Mutating a minibinder against an HTH rpiR-type domain

The target is the HTH rpiR-type domain-containing protein from Mesorhizobium.

Target sequence: MKDAISATRPAIASSSGTASAACVPPSDLTALKQRLIGNSRALSKVVTRIARFALENPAEIAMSNGRKIANLLAVSPSSVTRFATALGFQNYAELRRFFQREVIKARQARN

Starting binder, the first template: NEEEEEEEEEAQEFFIMLIIEAIFDLQRSGNLSAKILKFLIKVPEENIKSSSNKKFIKMLKKLIKIMKKMLKAAQN

Predicted complex (target, then binder):
Amino acid sequence: MKDAISATRPAIASSSGTASAACVPPSDLTALKQRLIGNSRALSKVVTRIARFALENPAEIAMSNGRKIANLLAVSPSSVTRFATALGFQNYAELRRFFQREVIKARQARN
Amino acid sequence: NEEEEEEEEEAQEFFIMLIIEAIFDLQRSGNLSAKILKFLIKVPEENIKSSSNKKFIKMLKKLIKIMKKMLKAAQN
Repeated sequence: MKDAISATRPAIASSSGTASAACVPPSDLTALKQRLIGNSRALSKVVTRIARFALENPAEIAMSNGRKIANLLAVSPSSVTRFATALGFQNYAELRRFFQREVIKARQARN
Repeated sequence: NEEEEEEEEEAQEFFIMLIIEAIFDLQRSGNLSAKILKFLIKVPEENIKSSSNKKFIKMLKKLIKIMKKMLKAAQN
């Protein structure tokens, strides 16, 4: 008959941690690295370059707005935004604040 | 082409570096659990299936072997 599409009814979502992990930003740099490991095949080459730069130069990310990072790396501003959203941040500014906190934590741990 | 191969190799090196750094960070913080080790093993195993780069595969296999030893120790 005409109800062949009713089989598309979604199952009840019971576990929140697995399905929405990409929507929650990482809690620290270790979690950020785990997120990048898990997403590695889905990331574009450009986003991967930004990710490598950020982990090698966290203080530079912490000090710089997205336009400065885009110019520094010769990438589009949209690529910088996609880097942030791929990691679960709403935008680059939230990612920048995350790096600011991580840089401060790293300096305090050295003391 | 050569440019694509160089970019792929750089991404592969970065992927290996990420796993190694994650292990060190988690070990240092006391947070290297069996659950996280299973995750860190599963992702490179999937990468082996999709890669034709023999050097990359060899390095991933070495890394997986080490992590499986760590997993066995964590489960005891």

The structures and binding effects here are all model predictions, and experiments might show something different.

Round 1. Does a binder with leucine in place of Asp25 and arginine in place of Phe39 retain less affinity for the target than the template? Prediction: yes, far less. Asp25, on the binder's first helix, rests against target Thr30, hydrogen bonds to it and forms a salt bridge with target Lys33. Phe39, on the second helix, covers target Gln34, Ile37 and Gly38. Leucine can make neither polar bond, and arginine brings a charge to a largely nonpolar contact. Either could do the damage, but the mutations come together and the variant cannot be placed reliably on the target. The template is unchanged.

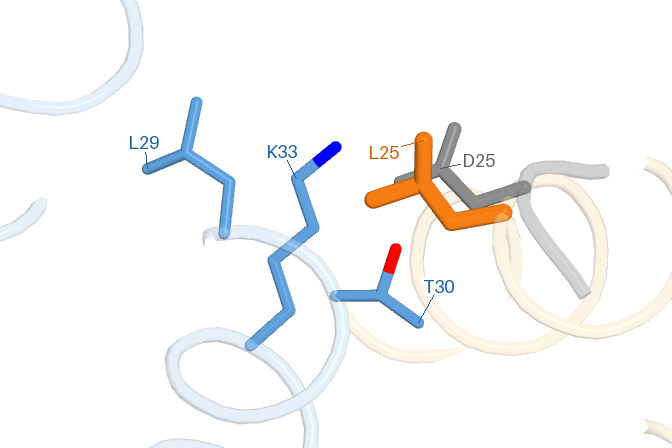
Leucine in place of Asp25, overlaid on the template's pose near target Leu29, Thr30 and Lys33, with the old side chain gray, the new one orange and target residues blue. In every panel, a dashed line is a polar contact in that particular model; the discussion ignores those that don't recur across predictions.

Round 2. Would leucine in place of Val43 be a step backward for this binder? Prediction: yes, binding worsens greatly. Val43 sits on the second helix and leans against target Ile37. Leucine is also hydrophobic, but it is longer and branches farther from the backbone. That shape may fit poorly here, although the variant has no dependable bound structure in which to check. Val43 stays in the template.

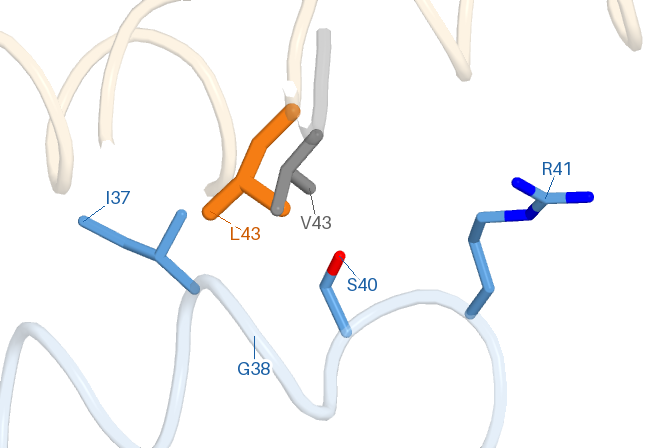
Leucine in place of Val43, with target Ile37, Gly38, Ser40 and Arg41.

Round 3. Is glutamate in place of Asp25 a good idea or a bad idea for binding? Prediction: a bad idea, as binding drops sharply. Glutamate keeps the negative charge but carries it one carbon farther out, and no convincing complex emerges. A reasonable inference is that aspartate's short reach lets it serve target Thr30 and Lys33 at once, so charge alone is not enough. This also fits round 1, where the same aspartate is removed. The template keeps Asp25.

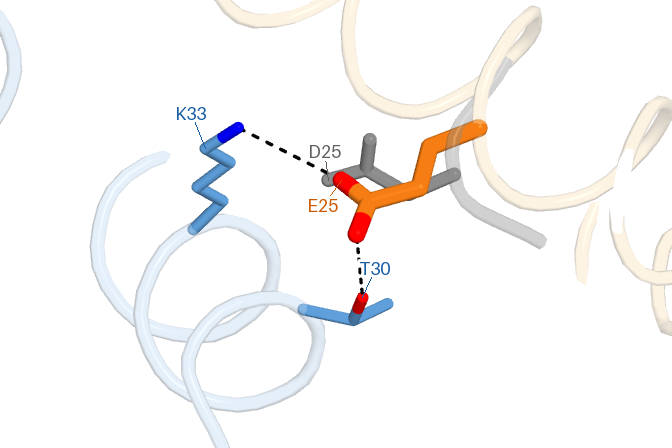
Glutamate in place of Asp25, with target Thr30 and Lys33.

Round 4. If the binder carried arginine in place of Phe15 and leucine in place of Ala22, would its binding get stronger? Prediction: no, it would stay about the same. Both positions are on the first helix. Phe15 lies against target Ile37 and Ser40, whereas arginine hydrogen bonds to Ser40 and the Ile37 backbone and lies along target Ser40 and Leu43. Ala22 only grazes target Thr30 and Ile37, while leucine makes firm contact with target Thr30, Lys33 and Gln34.

Elsewhere, binder Leu18 and Glu21 stop packing against target Lys33, and binder Asp25 loses its hydrogen bond to target Thr30. The gains and losses may cancel, and neither mutation is carried forward.

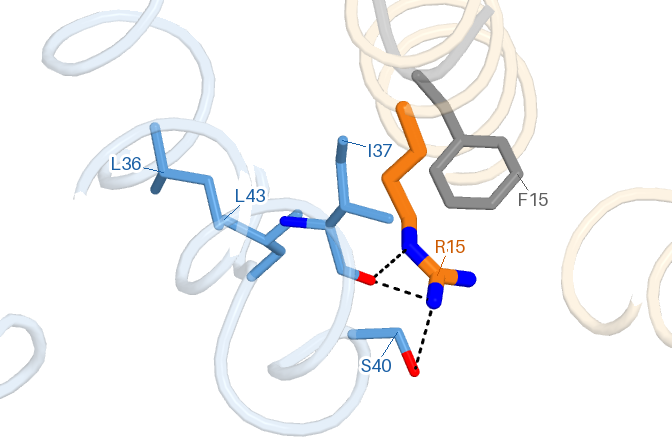
Arginine in place of Phe15, with target Leu36, Ile37, Ser40 and Leu43.

Round 5. Is a binder with tyrosine in place of Phe56 likely to gain or lose affinity? Prediction: likely to gain. Position 56 lies on the third helix, and neither ring makes a lasting contact with the target, so the contacts do not explain the improvement. The added hydroxyl might suit a partly exposed spot or help the binder's own fold, but that is conjecture. The Tyr56 variant becomes the template.

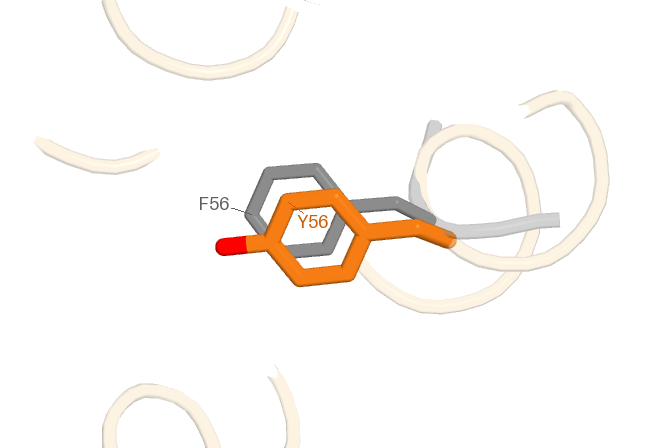
Tyrosine in place of Phe56, with no target residue near enough to draw.

Round 6. Does a binder with arginine in place of Glu4 retain less affinity than the template? Prediction: no, it retains about the same. Glu4, near the start of the first helix, only brushes target Lys45, and arginine has no consistent contact with the target. Reversing a charge beside a lysine might seem costly, but the original contact is probably too faint to matter. The template keeps Glu4.

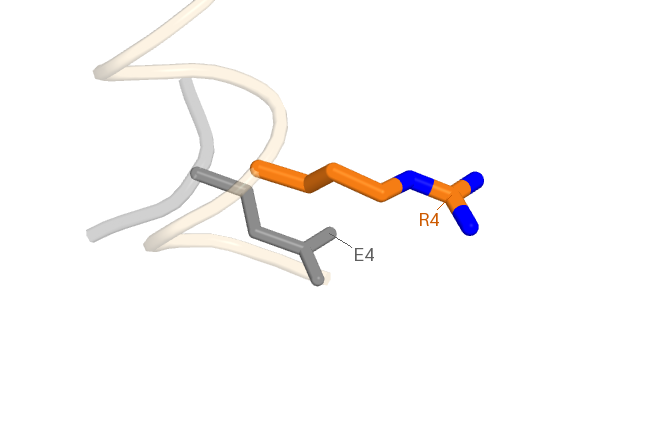
Arginine in place of Glu4, with no target residue in range to show.

Round 7. Would valine in place of Ala22 be a step backward? Prediction: no, a step forward. Where alanine hardly reaches target Thr30 and Ile37, valine settles against target Lys33, Gln34 and Ile37. Binder Glu21 gives up its packing against Lys33 but keeps the salt bridge.

Valine probably fills space that alanine leaves empty, burying more nonpolar surface. The leucine of round 4 also adds contacts here, with no net predicted gain, but it comes with a second mutation and cannot be compared directly. Val22 joins Tyr56 in the template.

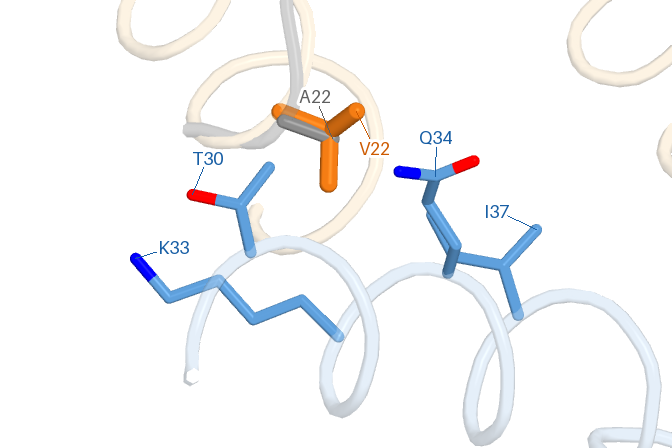
Valine in place of Ala22, with target Thr30, Lys33, Gln34 and Ile37.

Round 8. Is aspartate in place of Asn47 a good idea or a bad idea for binding? Prediction: neither, really, as binding holds steady. Asn47, on the second helix, rests against target Arg41. A negative charge looks like a natural partner for that arginine, yet aspartate only skims it and forms no salt bridge. Opposite charges need a suitable geometry to pair, which this short side chain may not find. The template is unchanged.

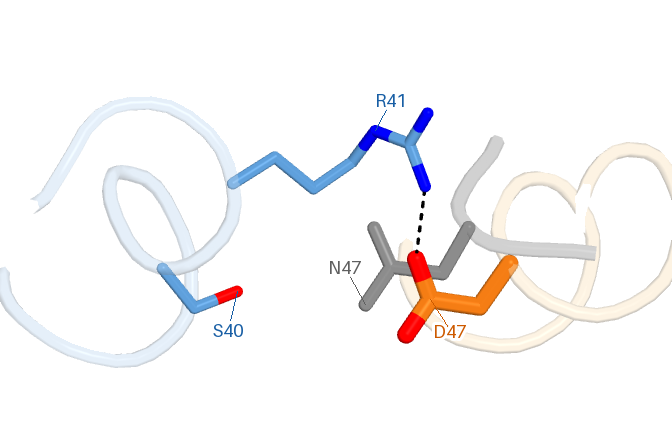
Aspartate in place of Asn47, with target Ser40 and Arg41.

Round 9. If the binder carried threonine in place of Glu7, would its binding get stronger? Prediction: no, it would remain much as it is. In the current template, Glu7 on the first helix makes only glancing contact with target Lys45. Threonine sits more closely against the lysine but has no charge to attract it. As in round 6, this end of the helix seems tolerant of change. Glu7 stays.

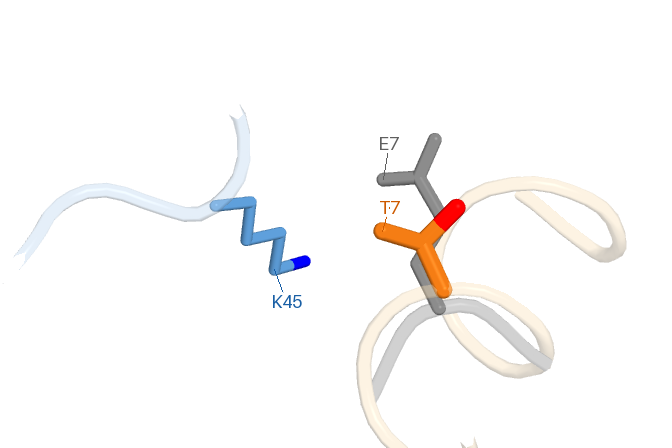
Threonine in place of Glu7, with target Lys45.

Round 10. Is a binder with leucine in place of Phe14 and isoleucine in place of Val22 likely to gain or lose affinity? Prediction: likely to lose a great deal. The ring of Phe14, on the first helix, nestles among target Thr48, Ala51, Arg52 and Leu55, while Val22 meets target Lys33, Gln34 and Ile37. The variant has no trustworthy position on the target. Leucine might underfill the first site or isoleucine might crowd the second, and this round alone cannot tell which. Both mutations are set aside.

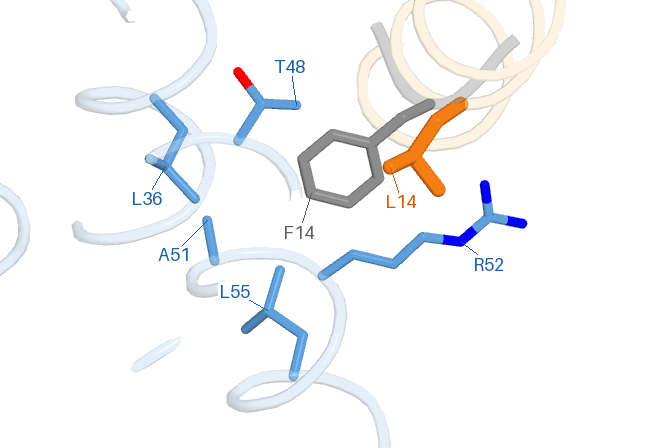
Leucine in place of Phe14, overlaid on the template's pose among target Leu36, Thr48, Ala51, Arg52 and Leu55.

Round 11. Does a binder with methionine in place of Phe14 retain less affinity than the template? Prediction: yes, much less. Methionine is hydrophobic and flexible, but the complex becomes too uncertain to show any new contacts. The patch formed by target Thr48, Ala51, Arg52 and Leu55 seems to favor a broad, rigid ring, which a slender chain cannot imitate. Phe14 remains in the template.

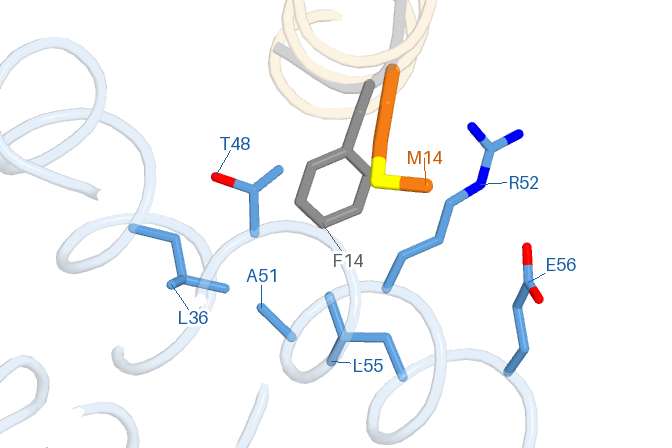
Methionine in place of Phe14, overlaid on the template's pose near target Thr48, Ala51, Arg52 and Leu55.

Round 12. Would leucine in place of Phe14, on its own, be a step backward? Prediction: yes, binding worsens severely. Again the ring is gone from the patch around target Ala51 and Leu55, and no reliable bound arrangement appears. This mutation is therefore enough to account for the predicted loss in round 10, leaving the effect of isoleucine at binder position 22 unknown. Together with methionine, it suggests that position 14 needs phenylalanine's size and flat shape as well as its hydrophobicity. The template is unchanged.

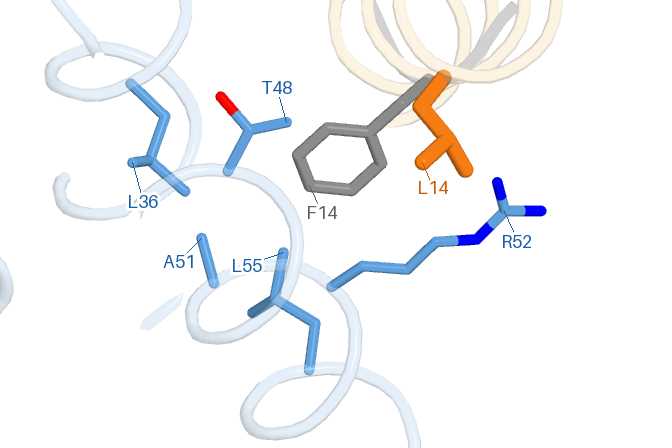
Leucine in place of Phe14, superimposed on the template's pose beside target Thr48, Ala51, Arg52 and Leu55.

Round 13. Is valine in place of Ala74 a good idea or a bad idea for binding? Prediction: neither, as affinity hardly moves. Position 74 is near the end of the third helix, where neither side chain engages the target. The same substitution adds contacts at binder position 22, but here the extra bulk has no target surface to cover. The template keeps Ala74.

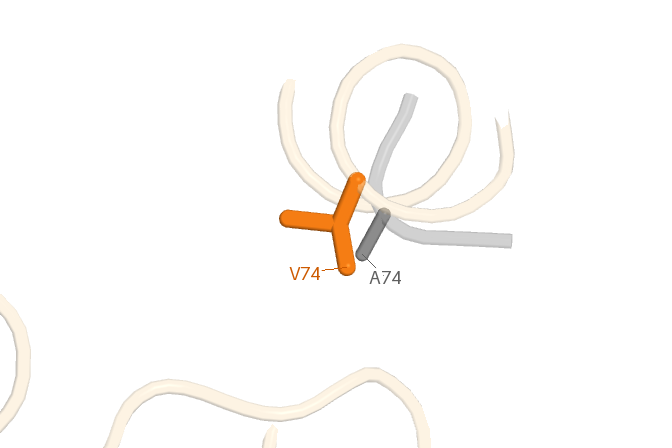
Valine in place of Ala74, with no target residue close enough to appear.

Round 14. If the binder carried aspartate in place of Glu21, would its binding get stronger? Prediction: no, it would be about the same. Glu21, on the first helix, forms a salt bridge with target Lys33. Aspartate preserves that bridge and also nestles against the lysine. Either length of acid seems acceptable here, unlike at binder position 25, perhaps because this position has only a flexible lysine to satisfy. Glu21 is retained.

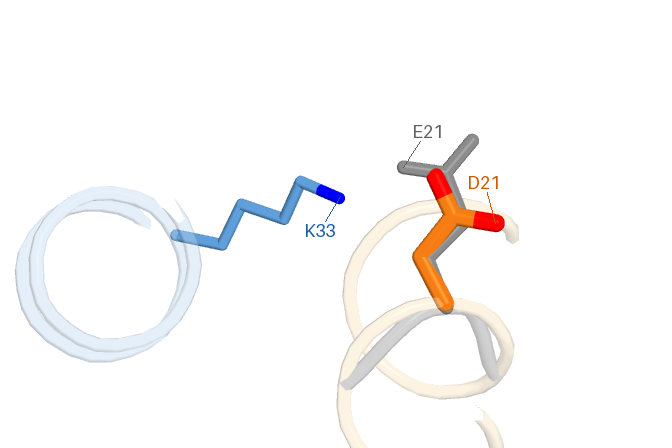
Aspartate in place of Glu21, with target Lys33.

Round 15. Is a binder with histidine in place of both Val43 and Asn47 likely to gain or lose affinity? Prediction: likely to gain. The positions are one turn apart on the second helix. His43 keeps valine's contact with target Ile37 and extends to target Gly38. His47 keeps asparagine's contact with target Arg41 and adds a hydrogen bond to target Ser40. Beyond the mutated sites, binder Glu46 gains a salt bridge with Arg41, and binder Glu21 again packs against target Lys33.

Flat, polar rings may suit this partly polar surface, and glycine's lack of a side chain leaves room for one. That would make shape a likelier problem than size for the leucine of round 2. Neither histidine is tested alone, so the credit belongs to the pair, and both enter the template.

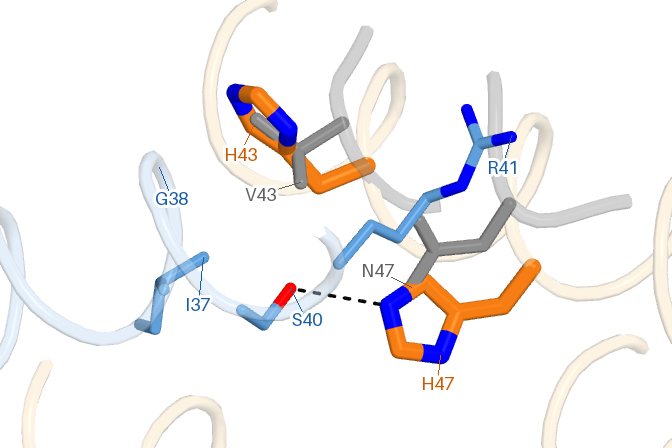
Histidines in place of Val43 and Asn47, with target Ile37, Gly38, Ser40 and Arg41.

Round 16. Does a binder with alanine in place of Lys69 retain less affinity than the template? Prediction: no, it retains roughly the same. Lys69, on the third helix, has no persistent contact with the target, and neither does alanine. Removing this charge apparently disturbs nothing the interface depends on. The template keeps Lys69.

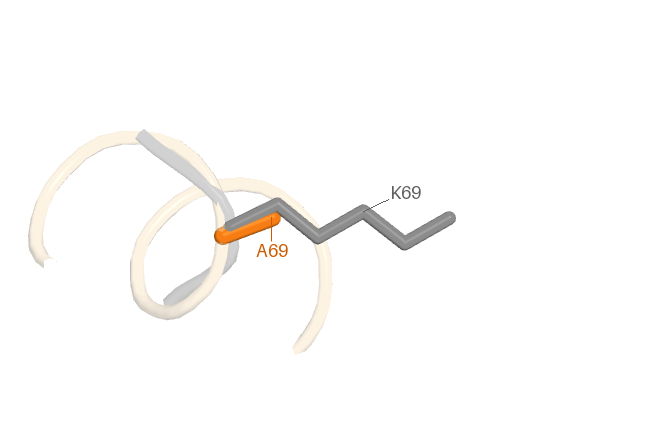
Alanine in place of Lys69, with no target residue near enough to show.

Round 17. Would glutamate in place of Leu18 and leucine in place of Phe39 be a step backward? Prediction: yes, binding worsens by a wide margin. Leu18, on the first helix, sits against target Lys33, Leu36 and Ile37, and Phe39 spans target Gln34, Ile37 and Gly38. Glutamate would push a charge into a mostly hydrophobic patch, while leucine would cover less surface than the ring. The variant finds no credible fit on the target, and the two effects cannot be separated. Neither mutation is kept.

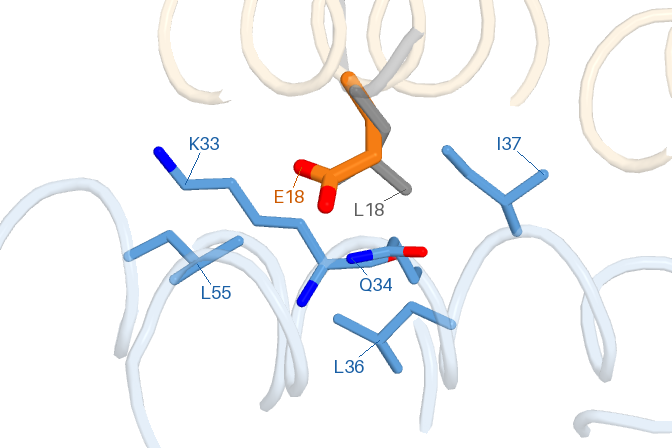
Glutamate in place of Leu18, overlaid on the template's pose near target Lys33, Gln34, Leu36, Ile37 and Leu55.

The best design overall is the template from round 15, carrying Val22, His43, His47 and Tyr56. Its interface is modelled with confidence, and it is predicted to bind far better than the starting binder.

Final sequence: NEEEEEEEEEAQEFFIMLIIEVIFDLQRSGNLSAKILKFLIKHPEEHIKSSSNKKYIKMLKKLIKIMKKMLKAAQN

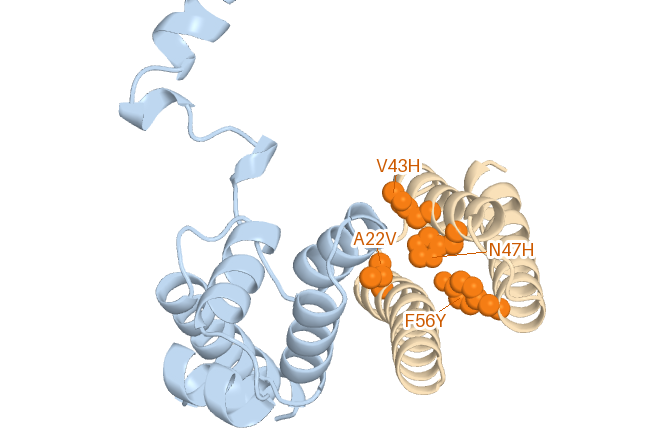
The whole final complex, with the target pale blue, the binder pale orange and side chains that differ from the start as orange spheres.

The predictions favor a binder that covers the target's nonpolar surface with closely fitting side chains. Binder position 14 calls for phenylalanine against target Thr48, Ala51, Arg52 and Leu55. Target Ile37 is surrounded by binder Phe15, Leu18, Ile19, Val22, Phe39 and His43, with valine preferred over alanine at position 22. Leu18 and Phe39 are sensible to keep, although each is changed only alongside another mutation.

Around that core, the predictions favor aspartate at binder position 25 for target Thr30 and Lys33, and accept either acid at position 21. They also favor histidines together at positions 43 and 47, along the target stretch from Ile37 to Arg41. In the final model, binder Glu46 pairs with target Arg41 and binder Glu8 with target Lys45. Tyr56 is preferred for reasons the contacts do not reveal.

The changes to avoid, by these predictions, are leucine or methionine at binder position 14, glutamate at 25 and leucine at 43. Each looks conservative, yet each brings a large computed loss. The mutations tried at peripheral positions 4, 7, 69 and 74 make little predicted difference.